Q: The target is an aspartyl protease family protein from a candidate division Zixibacteria bacterium: MGQVKVKIDVVNWADMQLSAKGYIPSDKIRRLELDALVDTGAASLNLPVSVIEKLGLIKADERIIRTANGTVTRKVYAGAWVTILGRSHIFGVVELPDDCPPLIGVVVLEELDLVPNPTKETLEPNPAHGGEWTSYAY

The starting binder is a nanobody, numbered sequentially along its chain: QVKLEESGGGLVQAGGSLRLSCAASGRISGIEFMGWFRQTPGKERELVAAIFLETGITHYADSVKGRFTISRDNAKSTVYLQMNSLKPEDTAVYYCAAHDDELEETYWGPGTQVTVSS

In silico complex, binder last:
Amino acid sequence: MGQVKVKIDVVNWADMQLSAKGYIPSDKIRRLELDALVDTGAASLNLPVSVIEKLGLIKADERIIRTANGTVTRKVYAGAWVTILGRSHIFGVVELPDDCPPLIGVVVLEELDLVPNPTKETLEPNPAHGGEWTSYAY
Amino acid sequence: QVKLEESGGGLVQAGGSLRLSCAASGRISGIEFMGWFRQTPGKERELVAAIFLETGITHYADSVKGRFTISRDNAKSTVYLQMNSLKPEDTAVYYCAAHDDELEETYWGPGTQVTVSS
């Protein structure tokens, strides 16, 4: 399967909410457009530290990540409002070193009901759902 | 309606610390976020820090990021602002605020003076 890359929009959720209520100007909303790599081996949205800093996201937690060579501790940030292919949701973000690209993990794909297309090397709306954004409630 | 009371202000030397508290009472179940604003004479109130109660997401003004920390004790309906590495520029009246999104109302405390001497 070839690499699947996608353009994503990431907005600081708190900035967006405070601006909508008039507490900060709209030109102070921190946002970036990024090229991201789909990584089905990752669970979460992962962003390089420098990207997290530009977006002004605040550390919310730390996680222990198990790898083939042992465990690492990674900072977790909250409040990333992510749009992919016109579908948006709020996600937590796990930090990456700055020499890593942004990564789209399975939690993001499932929440936005998106499926990789290996032939086109793109993400697309889930074809099993006729291209409609579908979520399962449990 | 919601009533807010601040405490913890005072005089401190530059480089010092203060902890502000804001106790909320009344109908607090509809509050979407609480936060701290500050105002110097002749200027508009500016947002210092906010915390969104459902998600726990926080926001800080650039001028205080890394020095101030907002926190909440849900059991007591109290919001705190820990203010470290204070500068004379932080001198202001600090107001606690609570925003009820359903009623589209912001409730304000009476304010507490913070004065940072050089």

A: Every structure and every effect on binding discussed here comes from computation rather than experiment.

Q: If I57V goes into the binder, is the complex more or less stable?

A: Much less stable, by prediction. Ile57, in the binder's CDR2 loop, rests against the target's Trp13 and Gly79. Valine is one carbon shorter and may not reach as well, though the design has no reliable pose to confirm that. The starting binder remains the reference.

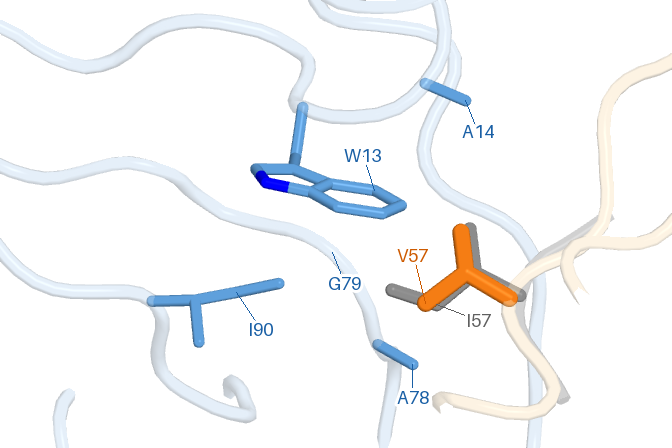
I57V near target Trp13, Ala14 and Gly79, with the old side chain gray, the new one orange and target residues blue. Dashes in these pictures mark polar contacts in a single prediction; the text goes by what most predictions agree on, which may be fewer bonds.

Q: Is the interaction likely to be reinforced by F52R?

A: No, it is predicted to be severely undermined. Phe52 in CDR2 lies against four helical target residues: Trp13, Ala14, Gln17 and Leu18. With arginine, no convincing complex emerges, plausibly because a flexible, charged chain replaces a ring on a mostly nonpolar surface.

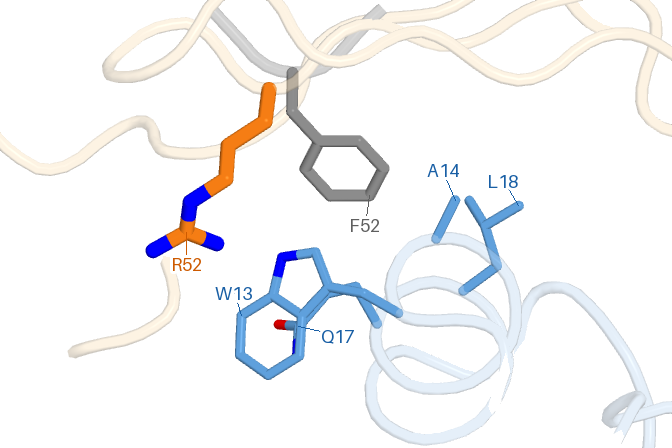
F52R beside target Trp13, Ala14, Gln17 and Leu18.

Q: How does F33V change affinity for the target?

A: It raises the predicted affinity. Phe33 in CDR1 touches the target's Leu18, Lys21 and Tyr23, whereas valine touches only Lys21. The binder's Ile57 also loses target Gly79, and its Tyr60 loses target Ile58. Fewer contacts do not explain a gain, although the large ring may have crowded this spot. This design becomes the reference.

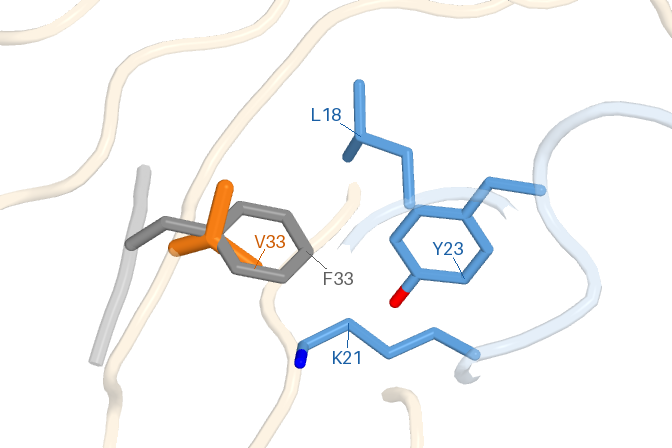
F33V with target Leu18, Lys21 and Tyr23.

Q: Imagine a design that differs from the reference only by I57R. How does its affinity compare?

A: It is expected to be far lower. The binder's Ile57 makes a nonpolar contact with target Trp13, and the arginine design cannot be placed with confidence. A long, charged side chain probably fits poorly where a compact, oily one sits.

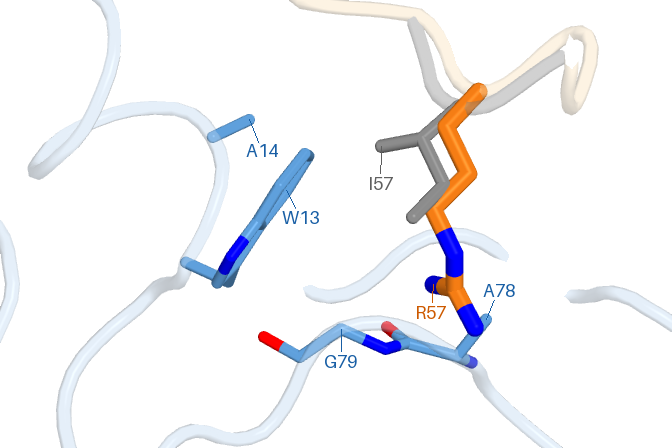
I57R laid onto the earlier design's pose, near target Trp13, Ala14, Ala78 and Gly79.

Q: With F52L in the binder, is the complex more or less stable?

A: Far less stable in the prediction, with no dependable binding arrangement. Leucine keeps the position hydrophobic, so that property alone seems insufficient. The broad, flat face of phenylalanine may be what spans the target helix from Trp13 to Leu18.

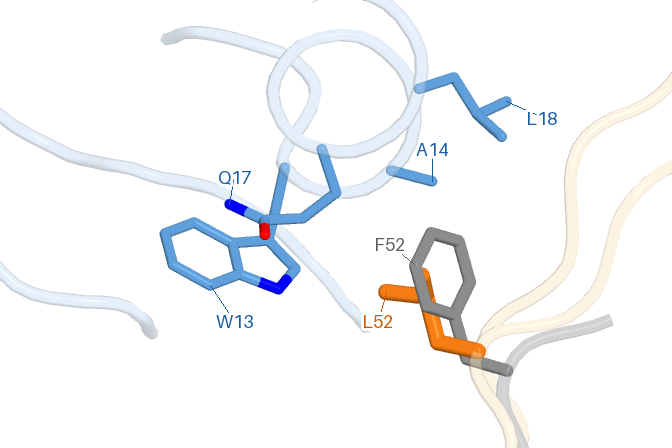
F52L alongside target Trp13, Ala14, Gln17 and Leu18.

Q: Is F52K likely to reinforce the interaction?

A: No, it is expected to weaken it greatly. Lysine removes the ring that covers target Trp13, Ala14, Gln17 and Leu18, and the binder's placement becomes uncertain. Burying its charge would mean shedding water with no acidic partner in that patch, a likely extra cost.

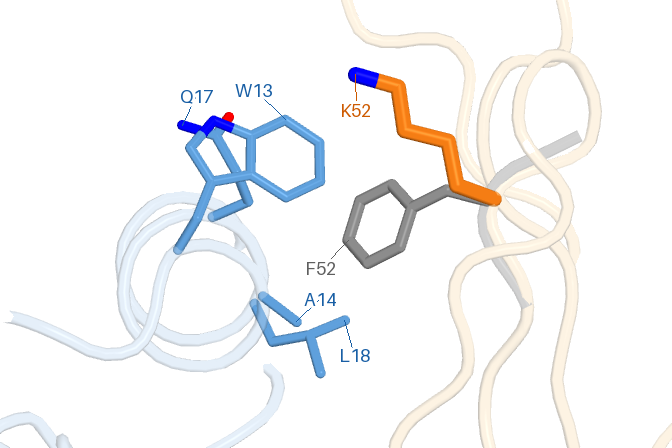
F52K superimposed on the earlier design's pose, with target Trp13, Ala14, Gln17 and Leu18.

Q: What does H99L do to affinity?

A: It sharply lowers the computed affinity. His99 in CDR3 leans on target Lys21 and Tyr23 and hydrogen bonds to the latter. Leucine retains only the packing against Tyr23, and the binder's Val33 loses Lys21 too. Elsewhere, binder Tyr60 regains target Ile58 and binder Asp62 forms a salt bridge with target Arg30, but these apparently do not compensate. Leucine may lack the shape to cover Lys21 and Tyr23 together.

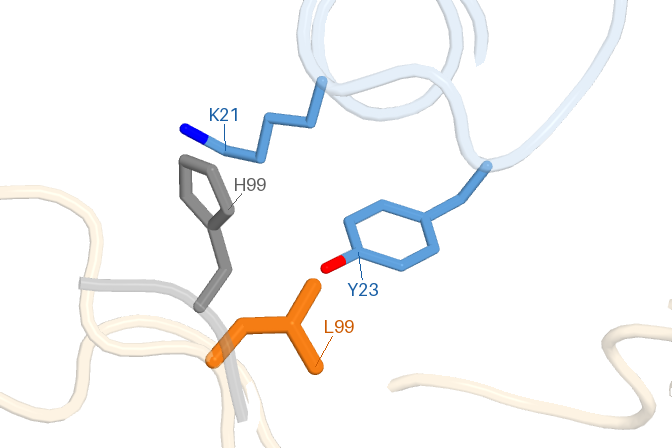
H99L next to target Lys21 and Tyr23.

Q: Suppose I57V is now the only change to the reference, which carries F33V. How does affinity compare?

A: It is again predicted to be much lower. This time a pose is available: valine loses target Trp13 and only grazes Ala14. The binder's Phe52 also leaves Trp13, and its His99 and Thr106 lose their hydrogen bonds to target Tyr23, while its Val33, Leu47 and Ala50 come to rest against that tyrosine. Removing one carbon seems to shift the whole interface.

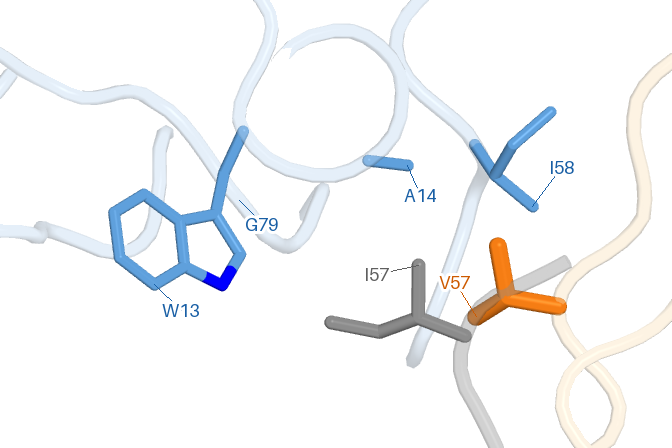
I57V with target Trp13, Ala14, Ile58 and Gly79.

Q: If F52I goes in, does the complex become more or less stable?

A: It is predicted to be much less stable, and no trustworthy pose results. Isoleucine is nonpolar but branches close to the backbone, and it probably cannot reproduce the ring's spread across target Trp13, Ala14, Gln17 and Leu18.

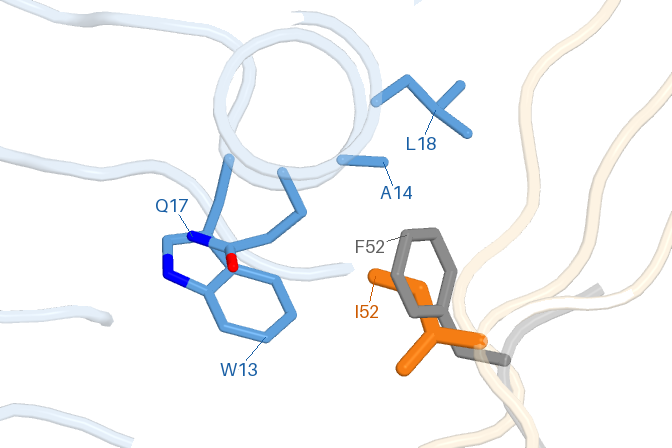
F52I near target Trp13, Ala14, Gln17 and Leu18.

Q: Is the interaction likely to be strengthened by T106R?

A: No, the prediction has it badly undermined. Thr106 in CDR3 both touches target Tyr23 and hydrogen bonds to it. The arginine design has no well-defined position on the target. Losing the small hydroxyl-bearing side chain could be responsible, as could adding bulk and positive charge in the neighborhood of target Lys21.

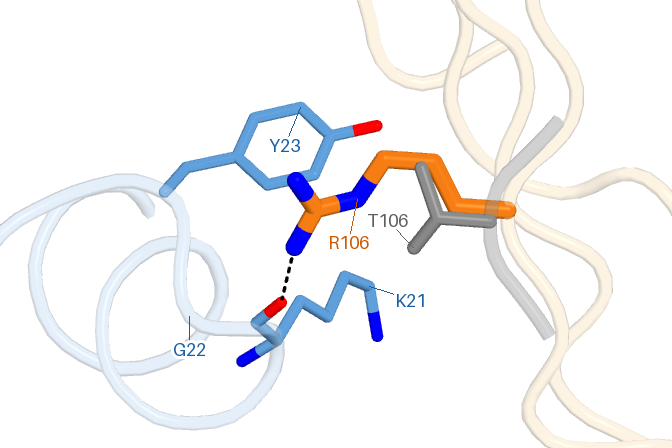
T106R beside target Lys21, Gly22 and Tyr23.

Q: How does A98L affect affinity?

A: It lowers the modelled affinity, though less drastically. At this CDR3 position, alanine and leucine alike only brush target Tyr23, so the effect looks indirect. The binder's Val33 and Leu47 gain contact with Tyr23, including a backbone hydrogen bond for Val33. However, its Ala50 loses target Leu18, and its Phe52 and Ile57 both lose target Trp13. The extra bulk may tilt CDR2 away from the helix.

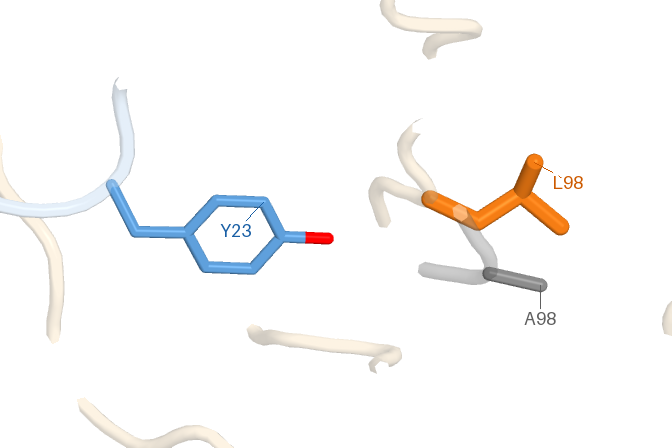
A98L with target Tyr23.

Q: Picture the reference with only A50D added. How does its affinity compare?

A: It is computed to be far lower. Ala50 in CDR2 sits against target Leu18, and with aspartate the binder has no credible docked position. A carboxylate pressed against leucine would give up water and gain no polar partner, which may account for the drop.

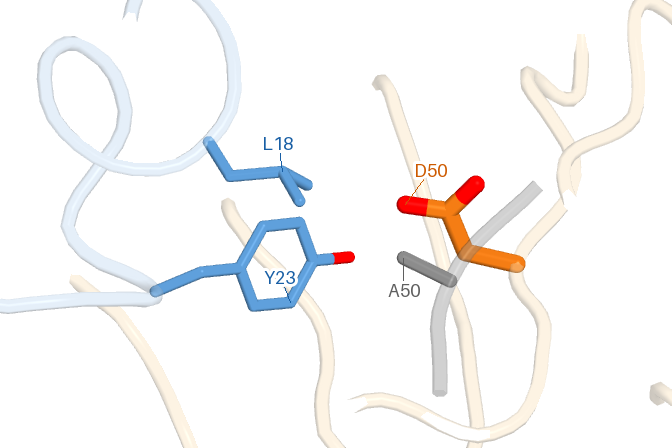
A50D near target Leu18 and Tyr23.

Q: Does H99R make the complex more or less stable?

A: Far less stable, as modelled. Histidine fits against target Lys21 and Tyr23, while arginine leaves the binding geometry unresolved. Like leucine it has no ring, and its positive charge may also repel Lys21.

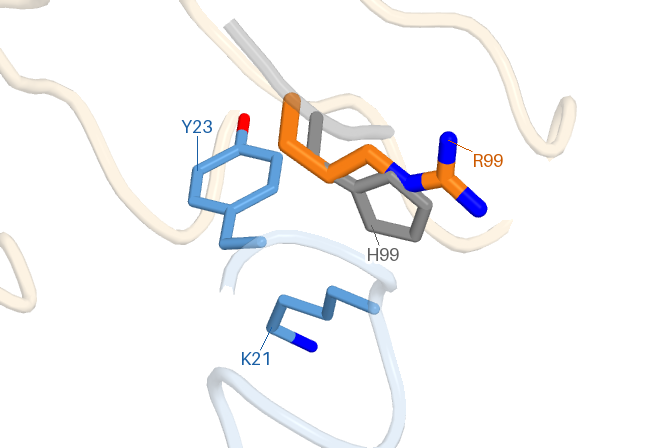
H99R alongside target Lys21 and Tyr23.

Q: Is H99Y likely to reinforce the interaction?

A: Yes, it is predicted to reinforce it. Tyrosine stays against both target Lys21 and Tyr23, although histidine's hydrogen bond to Tyr23 disappears. Taken with the leucine and arginine swaps, this suggests that an aromatic ring covering both residues matters more than that bond. The reference now carries F33V/H99Y.

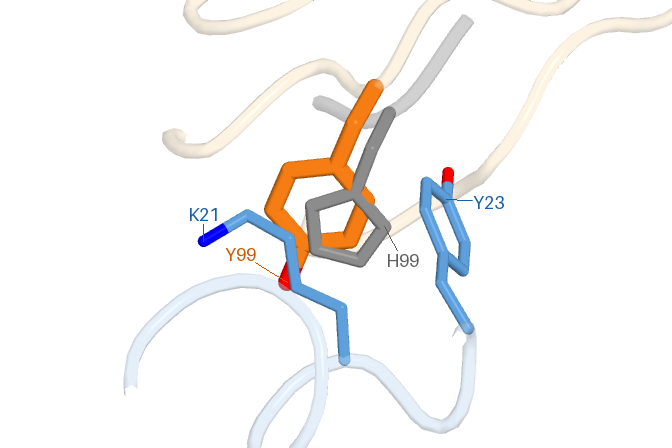
H99Y beside target Lys21 and Tyr23.

Q: How does H59K change affinity?

A: It lowers the expected affinity steeply. His59 in CDR2 hydrogen bonds to target Asp15 and lies against Leu18. Lysine could in principle pair with the aspartate, yet this design yields no reliable pose. Histidine's compact ring may supply a directed bond and a packing surface that a flexible chain cannot.

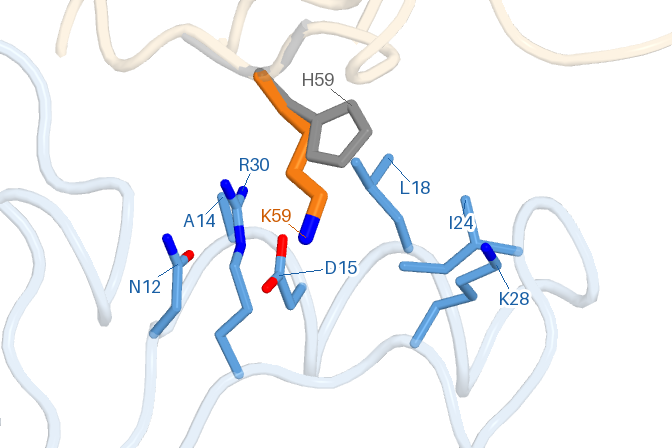
H59K laid onto the earlier design's pose, with target residues including Ala14, Asp15, Leu18 and Arg30.

Q: Which design is best overall?

A: F33V/H99Y, which is predicted to bind far better than the start, with moderate confidence in its modelled interface. Its sequence is: QVKLEESGGGLVQAGGSLRLSCAASGRISGIEVMGWFRQTPGKERELVAAIFLETGITHYADSVKGRFTISRDNAKSTVYLQMNSLKPEDTAVYYCAAYDDELEETYWGPGTQVTVSS

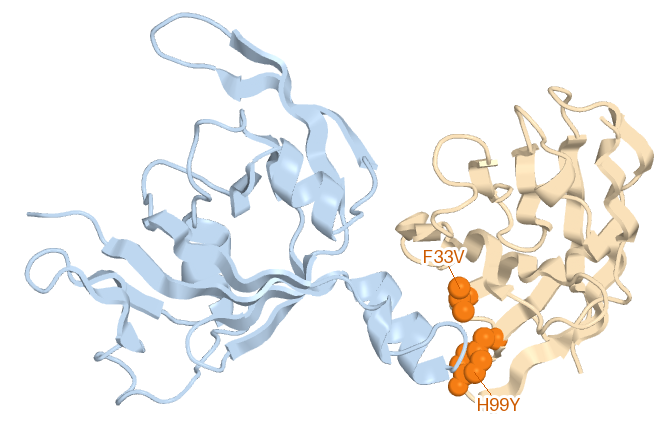
The whole final complex, with the target pale blue, the binder pale orange and the F33V/H99Y side chains as orange spheres.

Q: What does this target want from a binder?

A: The predictions favor close, largely nonpolar coverage of the target helix from Trp13 to Lys21 and of the loop residue Tyr23. In the binder's CDR2, that means aromatic Phe52 across the helix, the full reach of Ile57 toward Trp13, small Ala50 against Leu18, and His59 bonding to Asp15. Around target Lys21 and Tyr23, they favor valine over phenylalanine at binder position 33, a ring at 99, preferably tyrosine, and hydrogen-bonding Thr106. Binder Glu32 also forms a salt bridge with Lys21, and framework Phe37 touches Tyr23, though no swap tests either.

The predictions disfavor the charged replacements tried at binder positions 50, 52, 57, 59, 99 and 106, as well as aliphatic substitutes for the rings at 52 and 99, a shorter chain at 57 and added bulk at 98. They also suggest that new contacts elsewhere are a poor trade for losing hold of the target's Trp13 or Lys21.